# Shaping a minibinder against a PUA-domain protein

Our target is an RNA-binding protein from the Desulfurococcales that contains a PUA domain.

Here is its sequence, possibly one domain of the protein: MPRRYVLSKRERKRLLEELEQRYGSIGVGKNDVVEIFEEKNKFKILVINGVPAFIFYEDKWIPHLKYLLRNPNLKIPIIIVDMGAVKPLLRGADLMAPGIREIIGVFGKGDVVVVAEEKYRKPFVIGIALVDSDDIVSGKIKRGRVVENIHRIGDIFWNIL

The site mixes hydrophobic residues, including Val86, Leu90 and Phe124, with an aromatic Tyr120 and positively charged Lys87, Arg91 and Lys122.

We start from this 63-residue binder: MDETERIYYEDGDLAFLFYLEDGEFKYKRYFNEDVGEDNEEVKSDFEILKVFFQEVFEDLANR

The predicted pose of the binder on its target:
């Protein structure tokens, strides 16, 4: 059964400090209500003023796309992909190296990344890097899976609230 | 306000035109001659792409 509860002031402070260390300013003020919304073995989501803000995945809090779109200054590397990659990624496929057109920032294996398409630069996937960005930029990696697709526009997390 | 920005998207046998008319999100979908409109895969793909492009237009409208 899903449950939703407000974080204590101590837990709120610890979590917001962790998130700000990782992503820079996340736009949360003293009076904002910070909650956990979770269901065992299904999902765990940080909710800020009723908006899903972060998703807990394998020991990491990754941004929810709705929050990222309202808070574009989060410090996360961005992978720009060709328009042909949009449909497969929205279906839940992982990103393959040939789909990459540009990398903004630097990331290593295991880092959280944003995927945006080349025409409108619109973020539409949040994922976990499977390789180092330097290996893509150098041309060492030209094929295969490079980003694990965790969260995308229209998925279960997009529709959760 | 009869003309708006438009987005043409083509993916294999599917083609879509997304646009705003008088501030309202609208779309047309086109099929290659051999693809039926009632195909479940086509319907699923359309719903996913509709959500994505609606977000694109909402972003543009807020600029």
């Amino acid at each position: 059964m899903p449950r939703r509860y407000v974080l204590s002031k101590r837990e709120r402070k610890r979590l917001l400090e962790e998130l700000e260390q990782r992503y820079g300013s996340i736009g949360v003020g003293k009076n904002d209500v910070v909650e956990i919304f979770e269901e065992k073995n299904k999902f765990k989501i940080l909710v800020i003023n009723g908006v899903p803000a972060f998703i807990f995945y394998e020991d990491k809090w990754i941004p929810h796309l709705k929050y990222l779109l309202r808070n574009p200054n989060l410090k996360i590397p961005i992978i720009i992909v060709d328009m042909g990659a949009v449909k497969p990624l929205l279906r839940g496929a992982d990103l393959m190296a040939p789909g990459i057109r540009e990398i903004i920032g630097v990331f290593g294996k295991g880092d959280v990344v944003v995927v945006a398409e080349e025409k409108y630069r619109k973020p539409f996937v949040i994922g976990i890097a499977l390789v180092d960005s330097d290996d893509i930029v150098s041309g060492k990696i030209k094929r295969g899976r490079v980003v694990e697709n965790i969260h995308r526009i229209g998925d279960i997390f997009w529709n959760i609230l | 306000m009869d003309e708006t920005e438009r987005i043409y998207y083509e993916d294999g046998d599917l083609a879509f035109l997304f646009y705003l008319e008088d501030g309202e999100f609208k779309y047309k979908r086109y099929f290659n001659e051999d693809v039926g409109e009632d195909n479940e895969e086509v319907k699923s793909d359309f719903e996913i792409l509709k959500v994505f492009f609606q977000e694109v237009f909402e972003d543009l409208a807020n600029r």

It meets the target mainly through its helix, with help from its first strand. Every structure and outcome we discuss is computed, not measured.

## Arg6 to Phe

Changing Arg6 to Phe likely makes the binder looser than the starting design. This first-strand arginine has no steady hold on the target, yet the mutant cannot be placed reliably. The contacts don't explain why. We keep arginine.

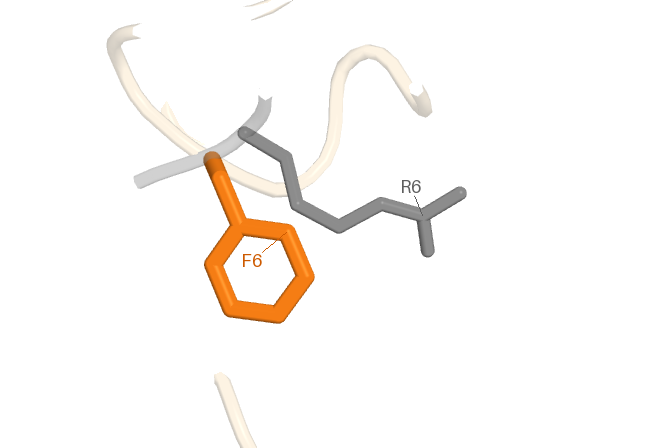
Arg6 to Phe on the earlier pose, with the old side chain gray and the new orange; target residues, blue in other close-ups, are too distant to draw. In every panel, a dashed line is a polar contact in that particular model; some don't hold up in repeat predictions, and the text doesn't count them.

## Ser44 to Glu

With Ser44 changed to Glu, the target is predicted to be engaged better. This helix serine has no regular partner, whereas glutamate forms a salt bridge with the target's Arg91, replacing one from the binder's Glu41. Its reach and negative charge probably suit that arginine. We carry Glu44 forward.

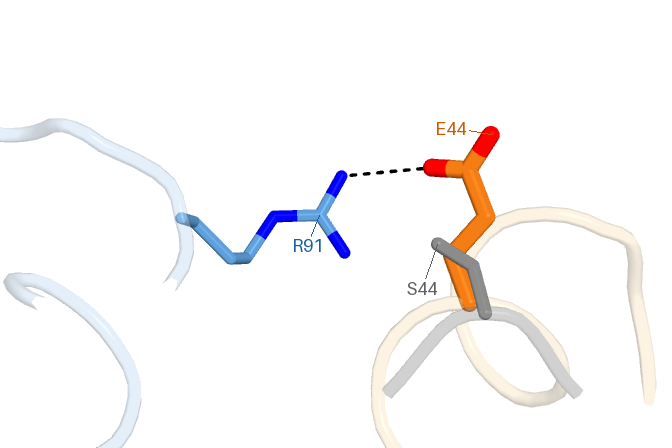
Ser44 to Glu, beside target Arg91.

## Phe52 to Leu and Glu55 to Asn

Once Phe52 becomes Leu and Glu55 becomes Asn, predicted affinity is far lower. On the binder's helix, Phe52 nestles among target Val86, Leu90, Glu117, Lys122 and Phe124, while Glu55 touches Ile153 and Trp158 and makes a backbone hydrogen bond with Lys122. The mutant has no convincing binding position. Smaller side chains may leave this surface unfilled, but we can't separate the changes, and we keep neither.

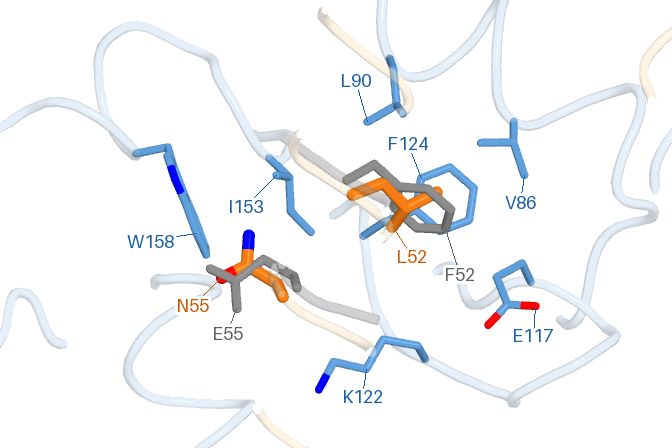
Phe52 to Leu and Glu55 to Asn, with target Val86, Leu90, Glu117, Lys122, Phe124, Ile153 and Trp158.

## Leu49 to Glu

Changing Leu49 to Glu should make binding much weaker. This helix leucine rests against the target's Lys87; with glutamate, the binder's placement becomes uncertain. Although opposite charges attract, the position probably needs a nonpolar partner for lysine's hydrocarbon stem. Leucine stays.

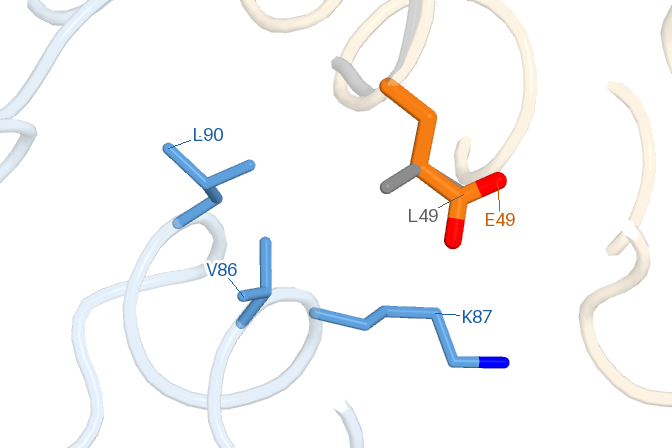
Leu49 to Glu, near target Val86, Lys87 and Leu90.

## Ile48 to Val

Ile48 to Val likely leaves the binder about as tight as the best design so far. Both branched side chains reach from the helix to the target's Leu90 and Arg91, so the extra carbon seems dispensable. We retain isoleucine.

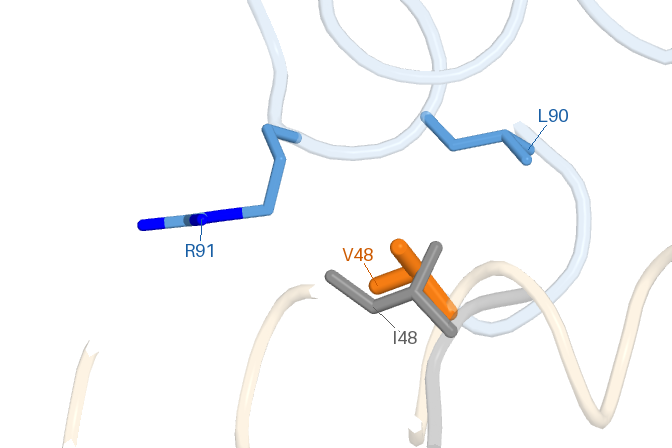
Ile48 to Val, against target Leu90 and Arg91.

## Glu44 to Leu

With Glu44 changed to Leu, we expect the target to be engaged far worse. Leucine cannot form the salt bridge to target Arg91, and no dependable complex emerges. Serine lacks that bridge too, so a greasy group in these charged surroundings may carry its own cost. Glu44 remains.

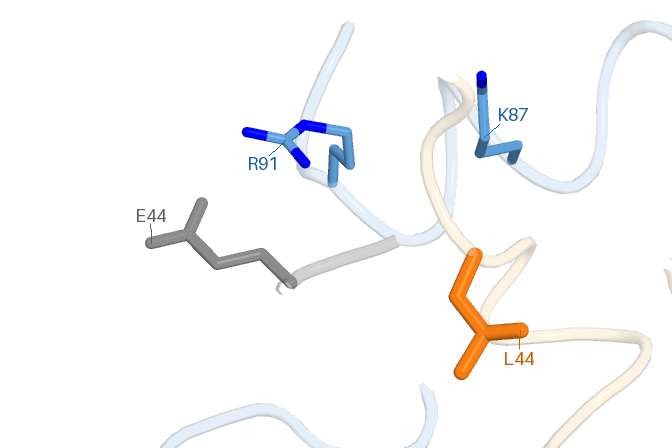
Glu44 to Leu on the earlier pose, with target Lys87 and Arg91.

## Ile7 to Thr and Leu14 to Ala

Once Ile7 becomes Thr and Leu14 becomes Ala, computed affinity is far higher. In the first strand, isoleucine leans on the target's Tyr120, whereas threonine hydrogen-bonds to both Lys119 and Tyr120. Backbone hydrogen bonds also appear from binder Glu3 and Arg6 to Lys119, and from binder Thr4 to Tyr120, while the binder's Asp11, Glu55 and Asp59 lose some packing.

The new network plausibly explains the gain. Position 14, in the second strand, has no steady target contact either way, but could contribute through the fold. Both changes go forward.

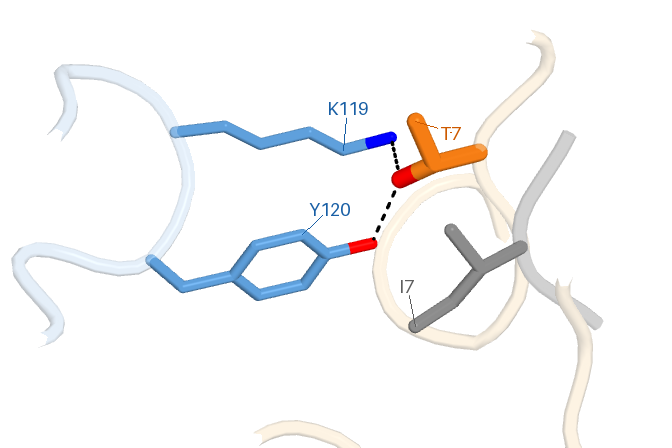
Ile7 to Thr, with target Lys119 and Tyr120.

## Asp11 to Ala and Arg29 to Lys

Changing Asp11 to Ala and Arg29 to Lys should make binding tighter. Position 11, in the first strand, gives up its salt bridge and only grazes target Lys87, while the binder's Tyr9 gains packing against target Val86. Neither residue at 29, in the third strand, has a lasting target contact. Perhaps the new packing outweighs the lost bridge, though neither change is tested alone. We adopt both.

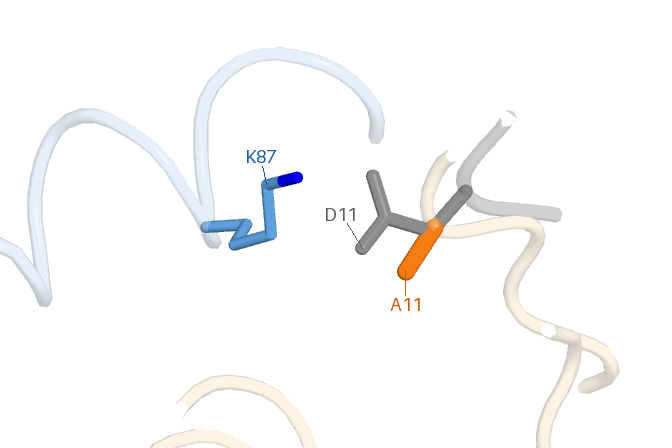
Asp11 to Ala, beside target Lys87.

## Glu41 to Asp and Glu55 to Phe

Glu41 to Asp with Glu55 to Phe likely gives a looser binder. On the helix, Asp41 preserves a backbone hydrogen bond to target Arg91. Phe55 trades the target's Lys122 and Trp158 for Leu69, and binder Phe53 picks up target Met83. The added hydrophobic contact apparently fails to repay what is lost, so both glutamates stay.

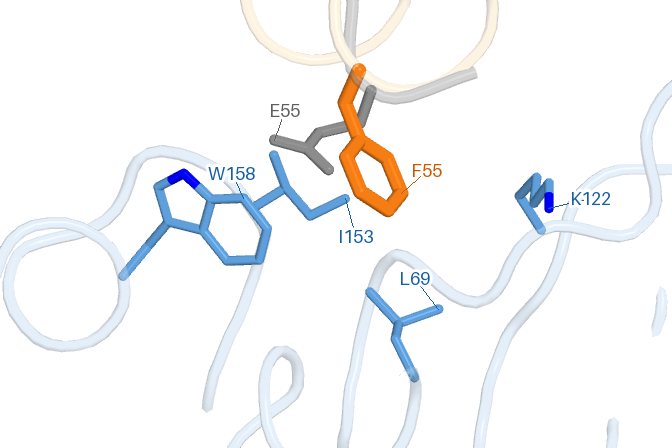
Glu55 to Phe, with target Leu69, Lys122, Ile153 and Trp158.

## Glu24 to Lys and Leu60 to Ile

With Glu24 changed to Lys and Leu60 to Ile, modelled binding roughly matches the best design so far. Position 24, in the third strand, stays out of the interface, and either helix residue at 60 lies against target Tyr120. Binder Thr4 loses its backbone hydrogen bond to that tyrosine at little apparent cost. Neither change is kept.

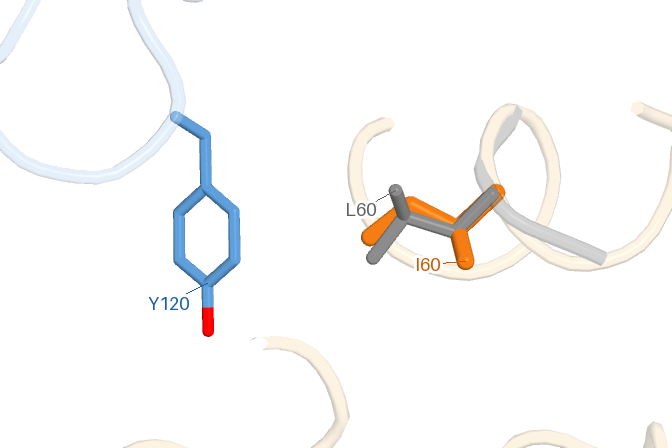
Leu60 to Ile, against target Tyr120.

## Lys43 to Gln

Once Lys43 becomes Gln, predicted affinity is essentially unchanged. Neither residue at this helix position holds the target steadily, which may be why removing the charge matters little. We stay with lysine.

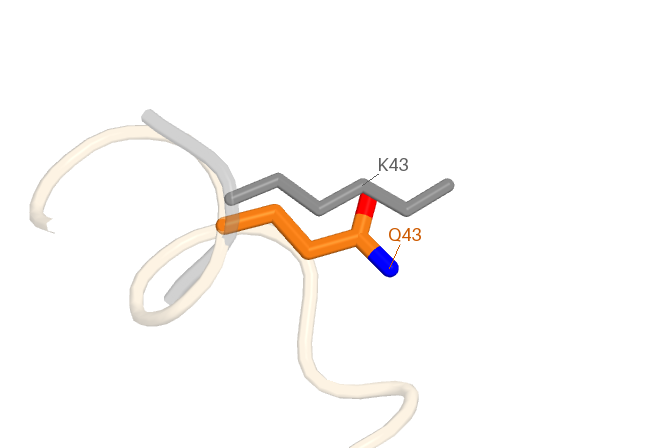
Lys43 to Gln, with no target residue near enough to draw.

## Thr4 to Leu and Val56 to Tyr

Changing Thr4 to Leu and Val56 to Tyr should weaken binding greatly. In the binder's opening loop, position 4 swaps a backbone hydrogen bond with target Tyr120 for packing. On the helix, Tyr56 touches target Tyr120 and Lys122, as valine does.

Binder Glu3 gains a salt bridge to target Lys119 and binder Phe53 reaches Tyr120, but binder Asp59 loses its bridge to Lys122. The bulky tyrosine may disturb the fit, though the loop change could also be responsible. We discard both.

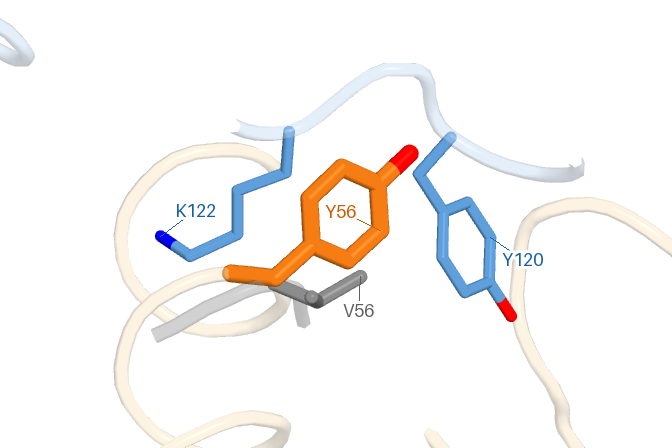
Val56 to Tyr, with target Tyr120 and Lys122.

## Glu3 to Arg and Val56 to Ala

With Glu3 changed to Arg and Val56 to Ala, the target is predicted to be held far less well. Beforehand, the loop's Glu3 makes a backbone hydrogen bond with target Lys119, and Val56 sits against target Tyr120 and Lys122. Afterward, the arrangement is unclear. Charge repulsion, lost packing or both could be at work. Neither change goes forward.

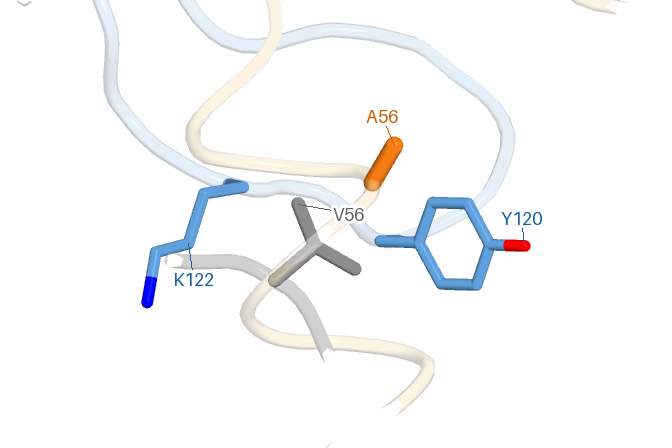
Val56 to Ala on the earlier pose, with target Tyr120 and Lys122.

## Thr4 to Met and Glu55 to Trp

Once Thr4 becomes Met and Glu55 becomes Trp, expected affinity drops sharply. Met4 keeps the backbone hydrogen bond to target Tyr120. Trp55 spreads over target Leu69, Lys122, Ile153 and Trp158, and binder Phe53 meets target Met83, but the backbone hydrogen bond to Lys122 disappears. As with phenylalanine, a large ring here may shift the helix unfavorably. We drop the pair.

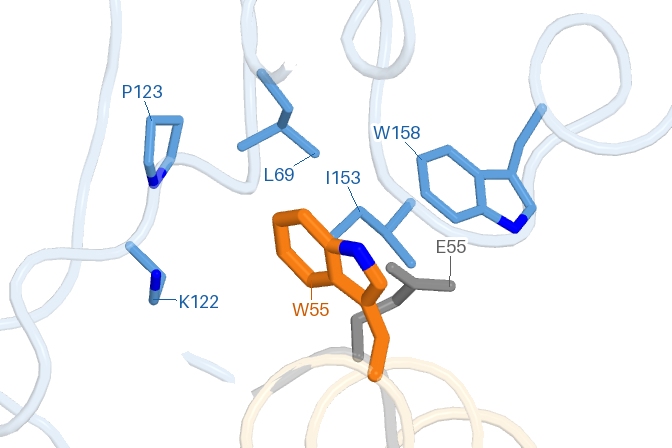
Glu55 to Trp, among target Leu69, Lys122, Pro123, Ile153 and Trp158.

## Glu41 to Trp and Glu55 to Lys

Changing Glu41 to Trp and Glu55 to Lys should make binding far weaker. These helix glutamates make backbone hydrogen bonds with target Arg91 and Lys122, respectively; the mutant finds no trustworthy placement. Removing both acids and adding a positive charge probably suits this basic surface poorly. The glutamates remain.

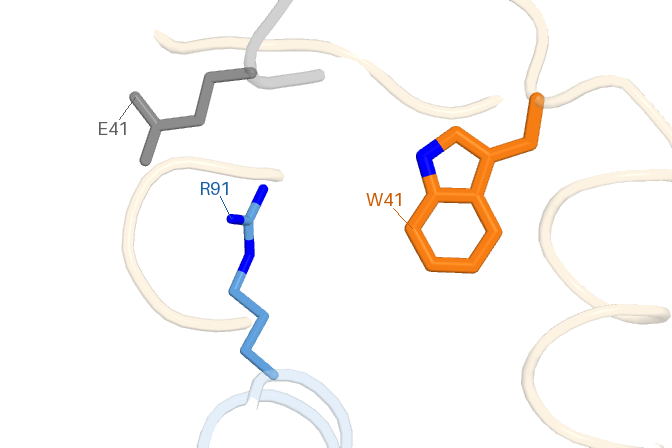
Glu41 to Trp on the earlier pose, near target Arg91.

## Leu49 to Met and Phe57 to Val

Leu49 to Met with Phe57 to Val likely makes a much looser binder. Along the helix, Met49 keeps target Lys87 and adds Val86, and binder Val51 reaches target Ile153. But Val57 loses phenylalanine's contact with target Tyr120, and the backbone hydrogen bonds from binder Glu3, Thr4 and Arg6 vanish. The ring may support that network, though this pair can't establish it. We keep neither change.

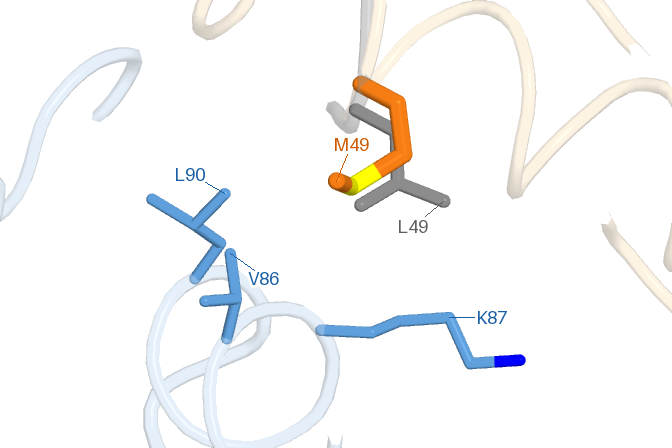
Leu49 to Met, with target Val86, Lys87 and Leu90.

## Ser44 to Glu, Ile7 to Thr, Leu14 to Ala, Asp11 to Ala and Arg29 to Lys together

The overall best design carries these five changes and is predicted to bind far better than the start, with a confidently modelled interface.

Here is its sequence: MDETERTYYEAGDAAFLFYLEDGEFKYKKYFNEDVGEDNEEVKEDFEILKVFFQEVFEDLANR

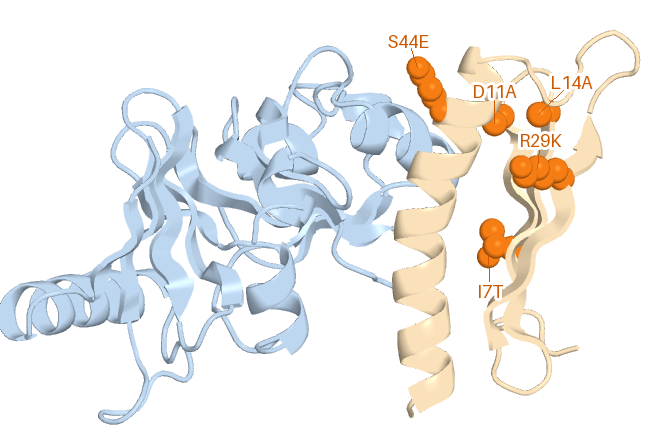
The final complex, with the target pale blue, the binder pale orange and the changed side chains as orange spheres.

So what does this target want? The predictions favor a hydrophobic helix face: Phe52 in the patch around target Val86, Leu90 and Phe124, isoleucine or valine at 48, and leucine at 49. Further along, binder Val56, Phe57 and Leu60 gather around target Tyr120.

Around that face, they favor acids: binder Glu44 and Asp45 toward target Arg91, Asp45 also toward Lys87, and Glu55 and Asp59 by target Lys122. On the first strand, the favored design has a small, polar Thr7 hydrogen-bonding to target Lys119 and Tyr120, and an aromatic Tyr9 lying over target Met83, Val86 and Lys87.

They argue against phenylalanine at binder position 6, leucine at 44 and glutamate at 49. More tentatively, since these changes come in pairs, they discourage shrinking Phe52 or Phe57, resizing Val56, and replacing Glu55, even with a ring that touches more of the target.